# Fitting a nanobody to a helical bundle

How can a binder cover hydrophobic side chains when charged ones, which are costly to take out of water, lie among them? That is the problem posed by this helical site on the target, a four-helix bundle copper-binding protein from Algoriphagus.

Target sequence: MNDIIQLKSNLIDSCAKAMEDCMKCAESCQKILGMESCVKVCGRCIDACKDCIYAFETGAENRGELLVRCKEACEACVEVCGSQQHDHCQKCAESCRICLEECENMML

Starting nanobody: QVQLQESGGGLVQAGGSLRLSCAVSGITLDNYILYWYRQAPGKQRELVAIIVFPVMTIYADSAKGRFTISRDNTKNTVYLQMDNLKPEDTAVYYCNANQNSQQYWGQGTQVTVSS

Modelled complex:
Amino acid sequence: MNDIIQLKSNLIDSCAKAMEDCMKCAESCQKILGMESCVKVCGRCIDACKDCIYAFETGAENRGELLVRCKEACEACVEVCGSQQHDHCQKCAESCRICLEECENMML
Amino acid sequence: QVQLQESGGGLVQAGGSLRLSCAVSGITLDNYILYWYRQAPGKQRELVAIIVFPVMTIYADSAKGRFTISRDNTKNTVYLQMDNLKPEDTAVYYCNANQNSQQYWGQGTQVTVSS
Repeated sequence: MNDIIQLKSNLIDSCAKAMEDCMKCAESCQKILGMESCVKVCGRCIDACKDCIYAFETGAENRGELLVRCKEACEACVEVCGSQQHDHCQKCAESCRICLEECENMML
Repeated sequence: QVQLQESGGGLVQAGGSLRLSCAVSGITLDNYILYWYRQAPGKQRELVAIIVFPVMTIYADSAKGRFTISRDNTKNTVYLQMDNLKPEDTAVYYCNANQNSQQYWGQGTQVTVSS
């Protein structure tokens, strides 16, 4: 109960970091042939994290749905970007892994 | 000492525009999530816009398409451009900076939109 405020803070901070690293990763991947899947999952992750931040900052009724979408987008980013050798992909995957964990913490 | 100081409010006719500024001193904005809120008389404070590293923006439904949040790190300032203003936008507008539960608030600036 008293940890709800900290869980929300952790979620929002990790979503913000994931958005930053996914944006950098997508920008870099657009310059590299064969990285279209990484661009796609990074874009999805940015959108989902953005919606999640807004929903939790406003107490939106659908924040549970948006939390699930954020978790799933982060999972996809960890899988696709985590399989790539590029530093920006590895950074994005790590930030998304942390965000995924915070989504799961909020669900417990 | 950290200070957030809003300015640029005032009286404007419906359909008009205003640009609010939030000058920040005592911190650099680099790692802060930056917010604009507003509070109309008798209502709860509501979120208007958020800007997250360095230019990623999030808007309340009431602000989408009409308002634009931005930042200028060289001036350590956050902006809210408000276009196509409506009487329902009448409120005191506040900026807020937040990092790891460390929050700083401005004193607010009044925006009044006449019909």

All structures and binding outcomes here are computed, not measured. Numbering runs sequentially along each chain, and residues belong to the binder unless marked "target". Each trial mutates the baseline, the best design so far.

## Trial 1

Q: Do Y35L, Y59V and N100Y make the binder stickier? Y35 hydrogen-bonds to target E57, while Y59 and N100 graze target Y54 and D13, respectively.

A: No, it is predicted to be less sticky. No reliable binding position emerges, possibly in part because leucine cannot supply that hydrogen bond.

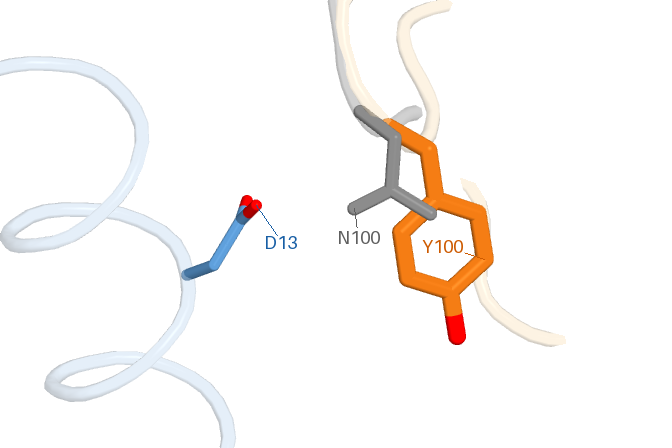
N100Y overlaid on the baseline near target D13, with the old side chain gray, the new one orange and target residues blue. Dashes in these pictures mark polar contacts in a single prediction; the text goes by what most predictions agree on, which may be fewer bonds.

## Trial 2

Q: Is combining Y35H, T57Y and Y59M neutral for binding? Y35 bonds to target E57; T57 and Y59 brush target K50 and Y54.

A: No, it is modelled as detrimental. The binder's placement is uncertain, so contacts cannot explain why.

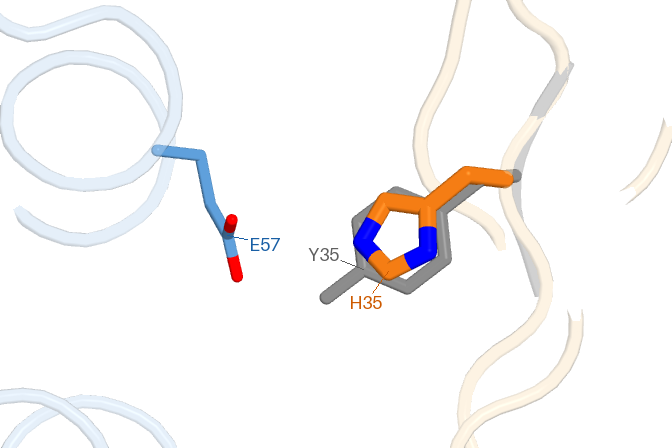
Y35H overlaid on the baseline near target E57.

## Trial 3

Q: Would you expect T57V, I58V and S101I to loosen the binder's hold? I58, in CDR2, rests against target K50, I53 and Y54; T57 and S101 skim target K50 and S9.

A: Yes, the predicted hold loosens. The new contacts are unclear, but valine may be too short to replace I58.

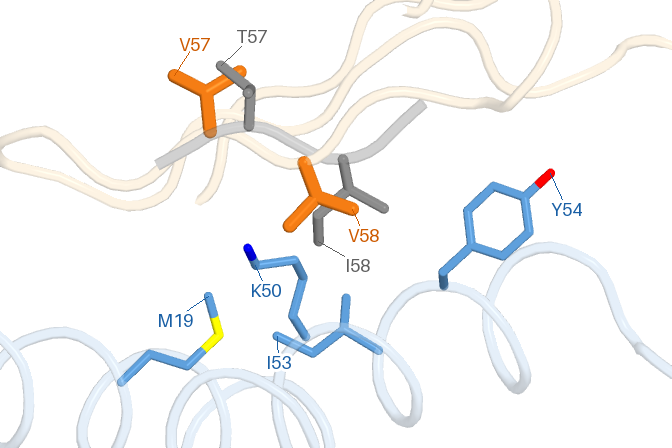
I58V and T57V with target M19, K50, I53 and Y54.

## Trial 4

Q: With Y59H and S101Y, would the complex be more or less stable? The original residues only just reach target Y54 and S9.

A: Less stable, in the prediction. No dependable arrangement appears, and such faint original contacts do not explain the loss.

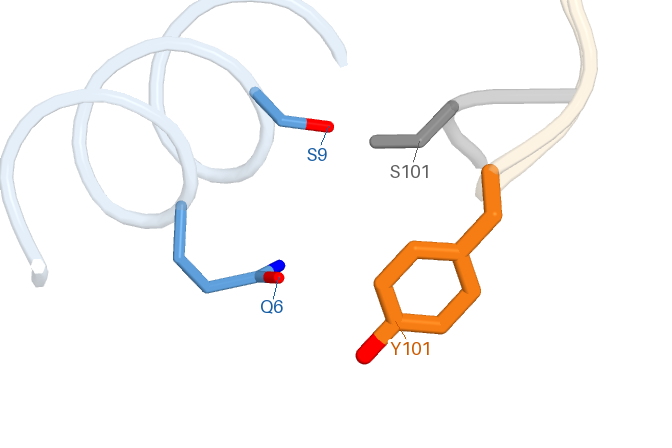
S101Y overlaid on the baseline near target Q6 and S9.

## Trial 5

Q: Does the I33V, Y59F, S101Y variant gain or lose affinity? I33 grazes target I12, D13 and A16; the others brush target Y54 and S9.

A: It loses predicted affinity and cannot be placed reliably. S101Y recurs, but is not isolated as the cause.

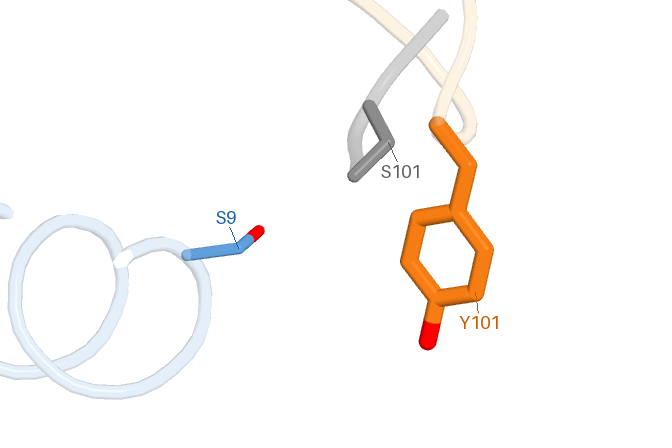
S101Y overlaid on the baseline near target S9.

## Trial 6

Q: Would ordering I33L with Y35K give me a better binder? In CDR1, I33 skims target I12, D13 and A16, and Y35 hydrogen-bonds to target E57.

A: No, a roughly equivalent one is predicted, so the starting design remains the baseline. L33 grazes target I12, A16 and E57. K35 forms a salt bridge with target E57, plausibly compensating for the lost tyrosine.

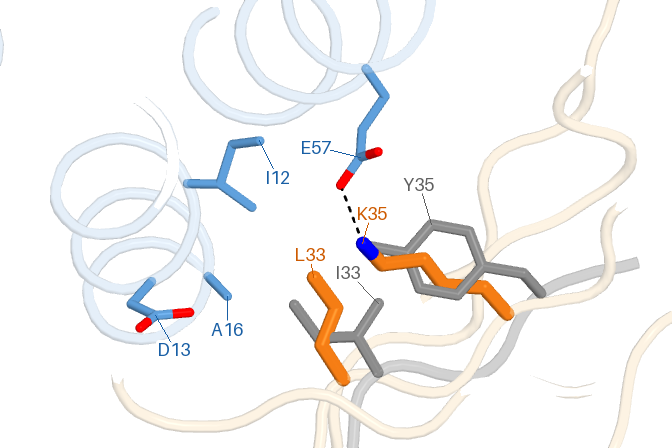
I33L and Y35K with target I12, D13, A16 and E57.

## Trial 7

Q: Do I50W, N100Y and S101W make the binder stickier? I50 lightly contacts target I53 and E57; the CDR3 pair brushes target D13 and S9.

A: No, it is modelled as less sticky. Its position is unresolved, though three added aromatics may crowd the interface.

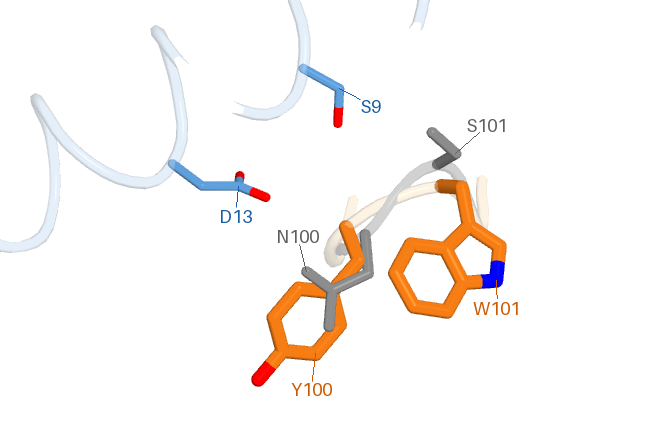
N100Y and S101W overlaid on the baseline near target S9 and D13.

## Trial 8

Q: Are V52I, I58D and N100H together neutral? V52 meets target A16, I58 covers target K50, I53 and Y54, and N100 grazes target D13.

A: No, their computed effect is detrimental, with no trustworthy placement. Aspartate probably suits the largely nonpolar contact at 58 poorly, despite the nearby lysine.

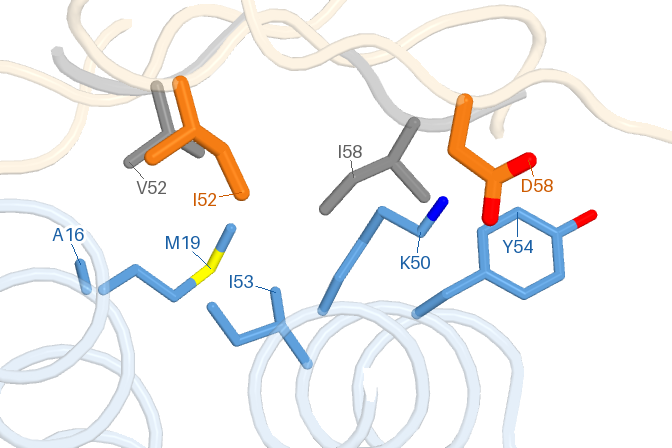
I58D and V52I with target A16, M19, K50, I53 and Y54.

## Trial 9

Q: Should Y35L, V52F and Y59G loosen the hold? Y35 bonds to target E57, V52 sits against target A16, and Y59 skims target Y54.

A: Yes, it is expected to loosen. The geometry is uncertain; a lost hydrogen bond, crowding at 52 or a floppier backbone could each contribute.

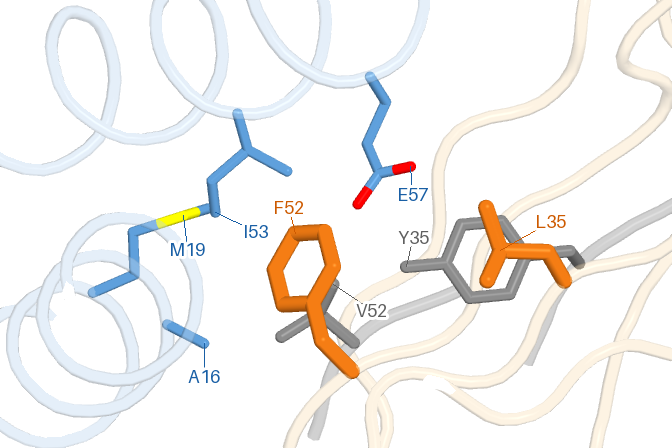
V52F and Y35L with target A16, M19, I53 and E57.

## Trial 10

Q: Would I50D, F53P and S101K leave the complex more or less stable? F53 leans on target E20, I50 grazes target I53 and E57, and S101 brushes target S9.

A: Less stable, as modelled. No convincing arrangement emerges, perhaps because D50 repels target E57.

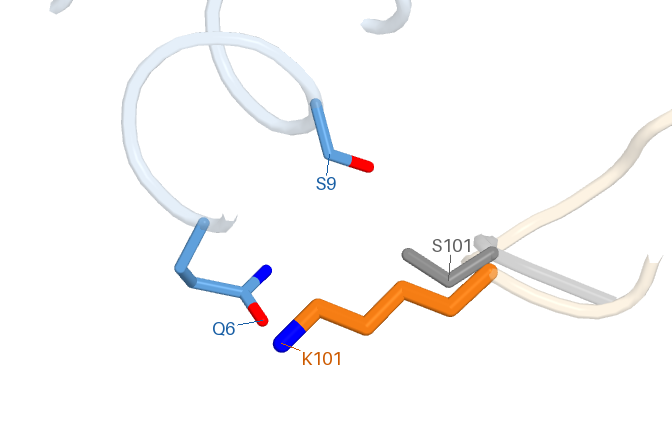
S101K overlaid on the baseline near target Q6 and S9.

## Trial 11

Q: Does the I58V, S101M variant gain or lose affinity? I58 covers target K50, I53 and Y54; S101 scarcely reaches target S9.

A: It loses predicted affinity, and its placement is doubtful. Like trial 3, it shortens 58 while enlarging 101, so either could be responsible.

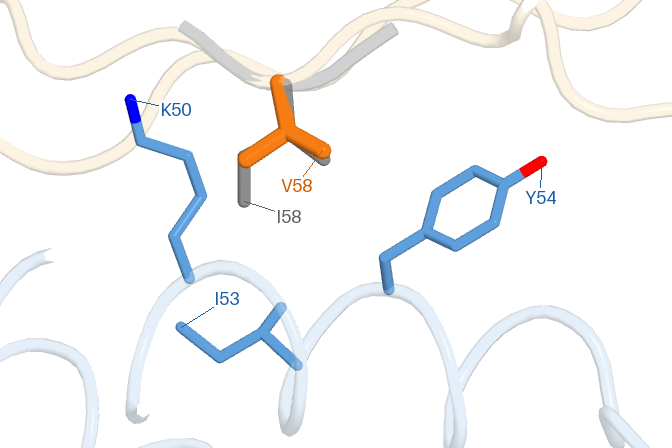
I58V with target K50, I53 and Y54.

## Trial 12

Q: Would ordering N31T, P54G and M56L give me a better binder? M56 lies against target M19 and M23, P54 grazes target M23, and N31 has no lasting contact.

A: Yes, a better one is predicted, and it becomes the baseline. L56 keeps both methionine contacts, while T31 and G54 make no steady ones. Leucine may fit more snugly, or glycine may relax CDR2; the contacts do not settle it.

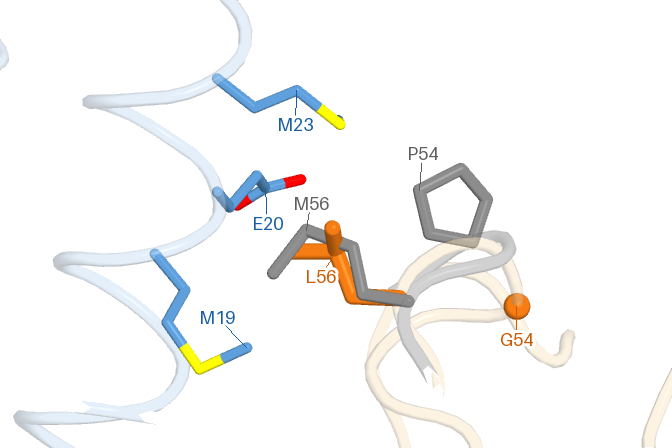
M56L and P54G with target M19, E20 and M23.

## Trial 13

Q: Do F53P, N100G and S101V make this baseline stickier? Here F53 rests on target A16 and E20, N100 brushes target D13, and S101 hydrogen-bonds to target S9.

A: No, it is predicted to be far less sticky. No reliable position remains, possibly because ring packing and a hydrogen bond vanish together.

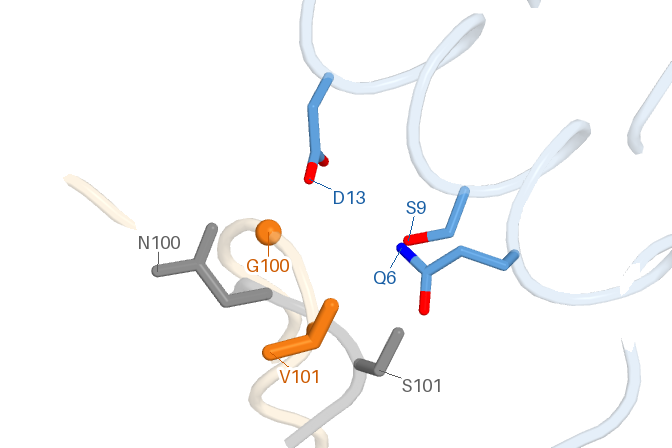
N100G and S101V with target Q6, S9 and D13.

## Trial 14

Q: Is combining L29V, N98K and N100G neutral for binding? L29 and N98 lack steady contacts, and N100 skims target D13.

A: No, it is modelled as highly beneficial and becomes the baseline. K98 forms a salt bridge with target E57, the G100 backbone hydrogen-bonds to target D13, and I33 settles against target I12. V29 has no steady partner. Pairing both acids probably anchors CDR3, though no mutation can be credited alone.

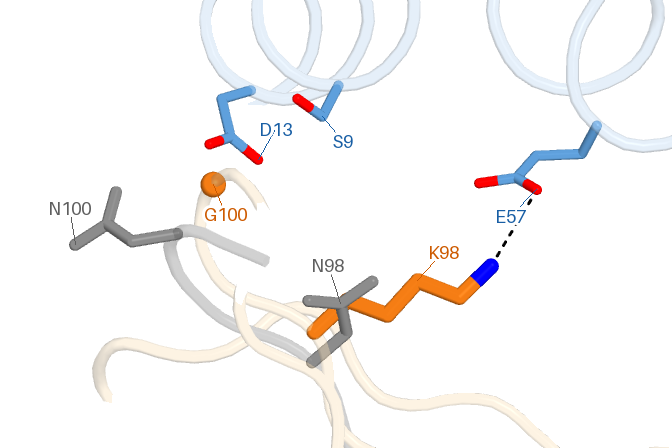
N100G and N98K with target S9, D13 and E57.

## Trial 15

Q: Would you expect F53V, I58T and G100N to loosen the hold? F53 covers target A16, K17 and E20; I58 covers target K50, I53 and Y54; G100 bonds to target D13.

A: Yes, the predicted hold loosens greatly. V53 retains only target E20 and T58 only target K50, while N100 keeps the backbone bond. I33 leaves target I12, and T57 loses a backbone bond to target K50. New packing by I50 and V55, on target Y54 and M23, apparently cannot compensate.

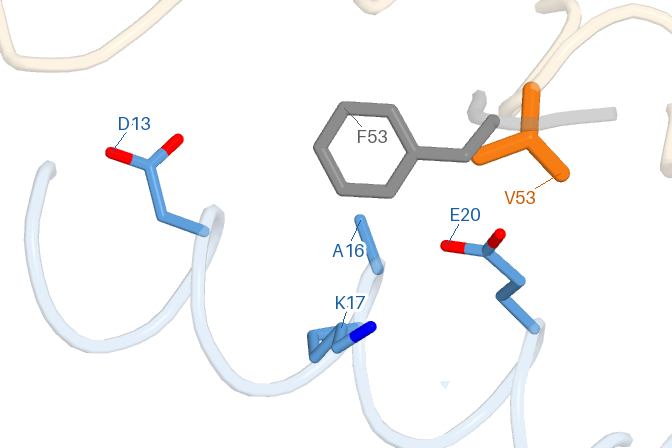
F53V with target D13, A16, K17 and E20.

## Trial 16

Q: With F53P and S101V, would the complex be more or less stable? F53 lies across target A16, K17 and E20; S101 grazes target Q6 and S9.

A: More stable, by prediction, and both are kept. P53 only skims target A16 and E20, but V101 packs against target Q6 and L56 reaches target I46. This variant differs from trial 13's only by L29V and N98K, suggesting that the added salt bridge may let the binder spare the ring.

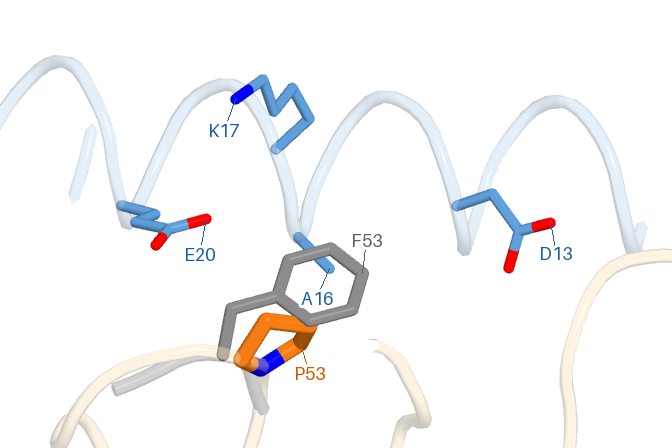
F53P with target D13, A16, K17 and E20.

## What does this target want?

The best design comes from trial 16 and carries L29V, N31T, F53P, P54G, M56L, N98K, N100G and S101V. It is predicted to bind far better than the start, with a confidently modelled interface.

Final sequence: QVQLQESGGGLVQAGGSLRLSCAVSGITVDTYILYWYRQAPGKQRELVAIIVPGVLTIYADSAKGRFTISRDNTKNTVYLQMDNLKPEDTAVYYCNAKQGVQQYWGQGTQVTVSS

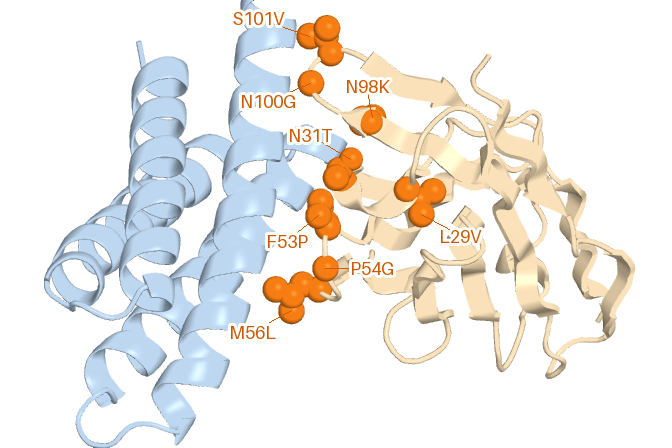
The final complex, with the target pale blue, the binder pale orange and side chains that differ from the start as orange spheres.

The predictions favor an aliphatic core: I58 on target K50, I53 and Y54, L56 on target M19, M23 and I46, and I33, V52 and V55 along target I12, A16, M19 and M23. Framework L47 and A60 also cover target Y54.

Around that core, they favor partners for the acids: a hydrogen-bond donor at 35 and lysine at 98 for target E57, and the backbone at 100 for target D13. Proline at 53 with valine at 101 is favored only once V29 and K98 are present.

They disfavor combinations that put a shorter or polar residue at 58, leucine at 35, aspartate at 50, or aromatics at 100 and 101, as well as those replacing Y59, although none of these mutations is tested alone.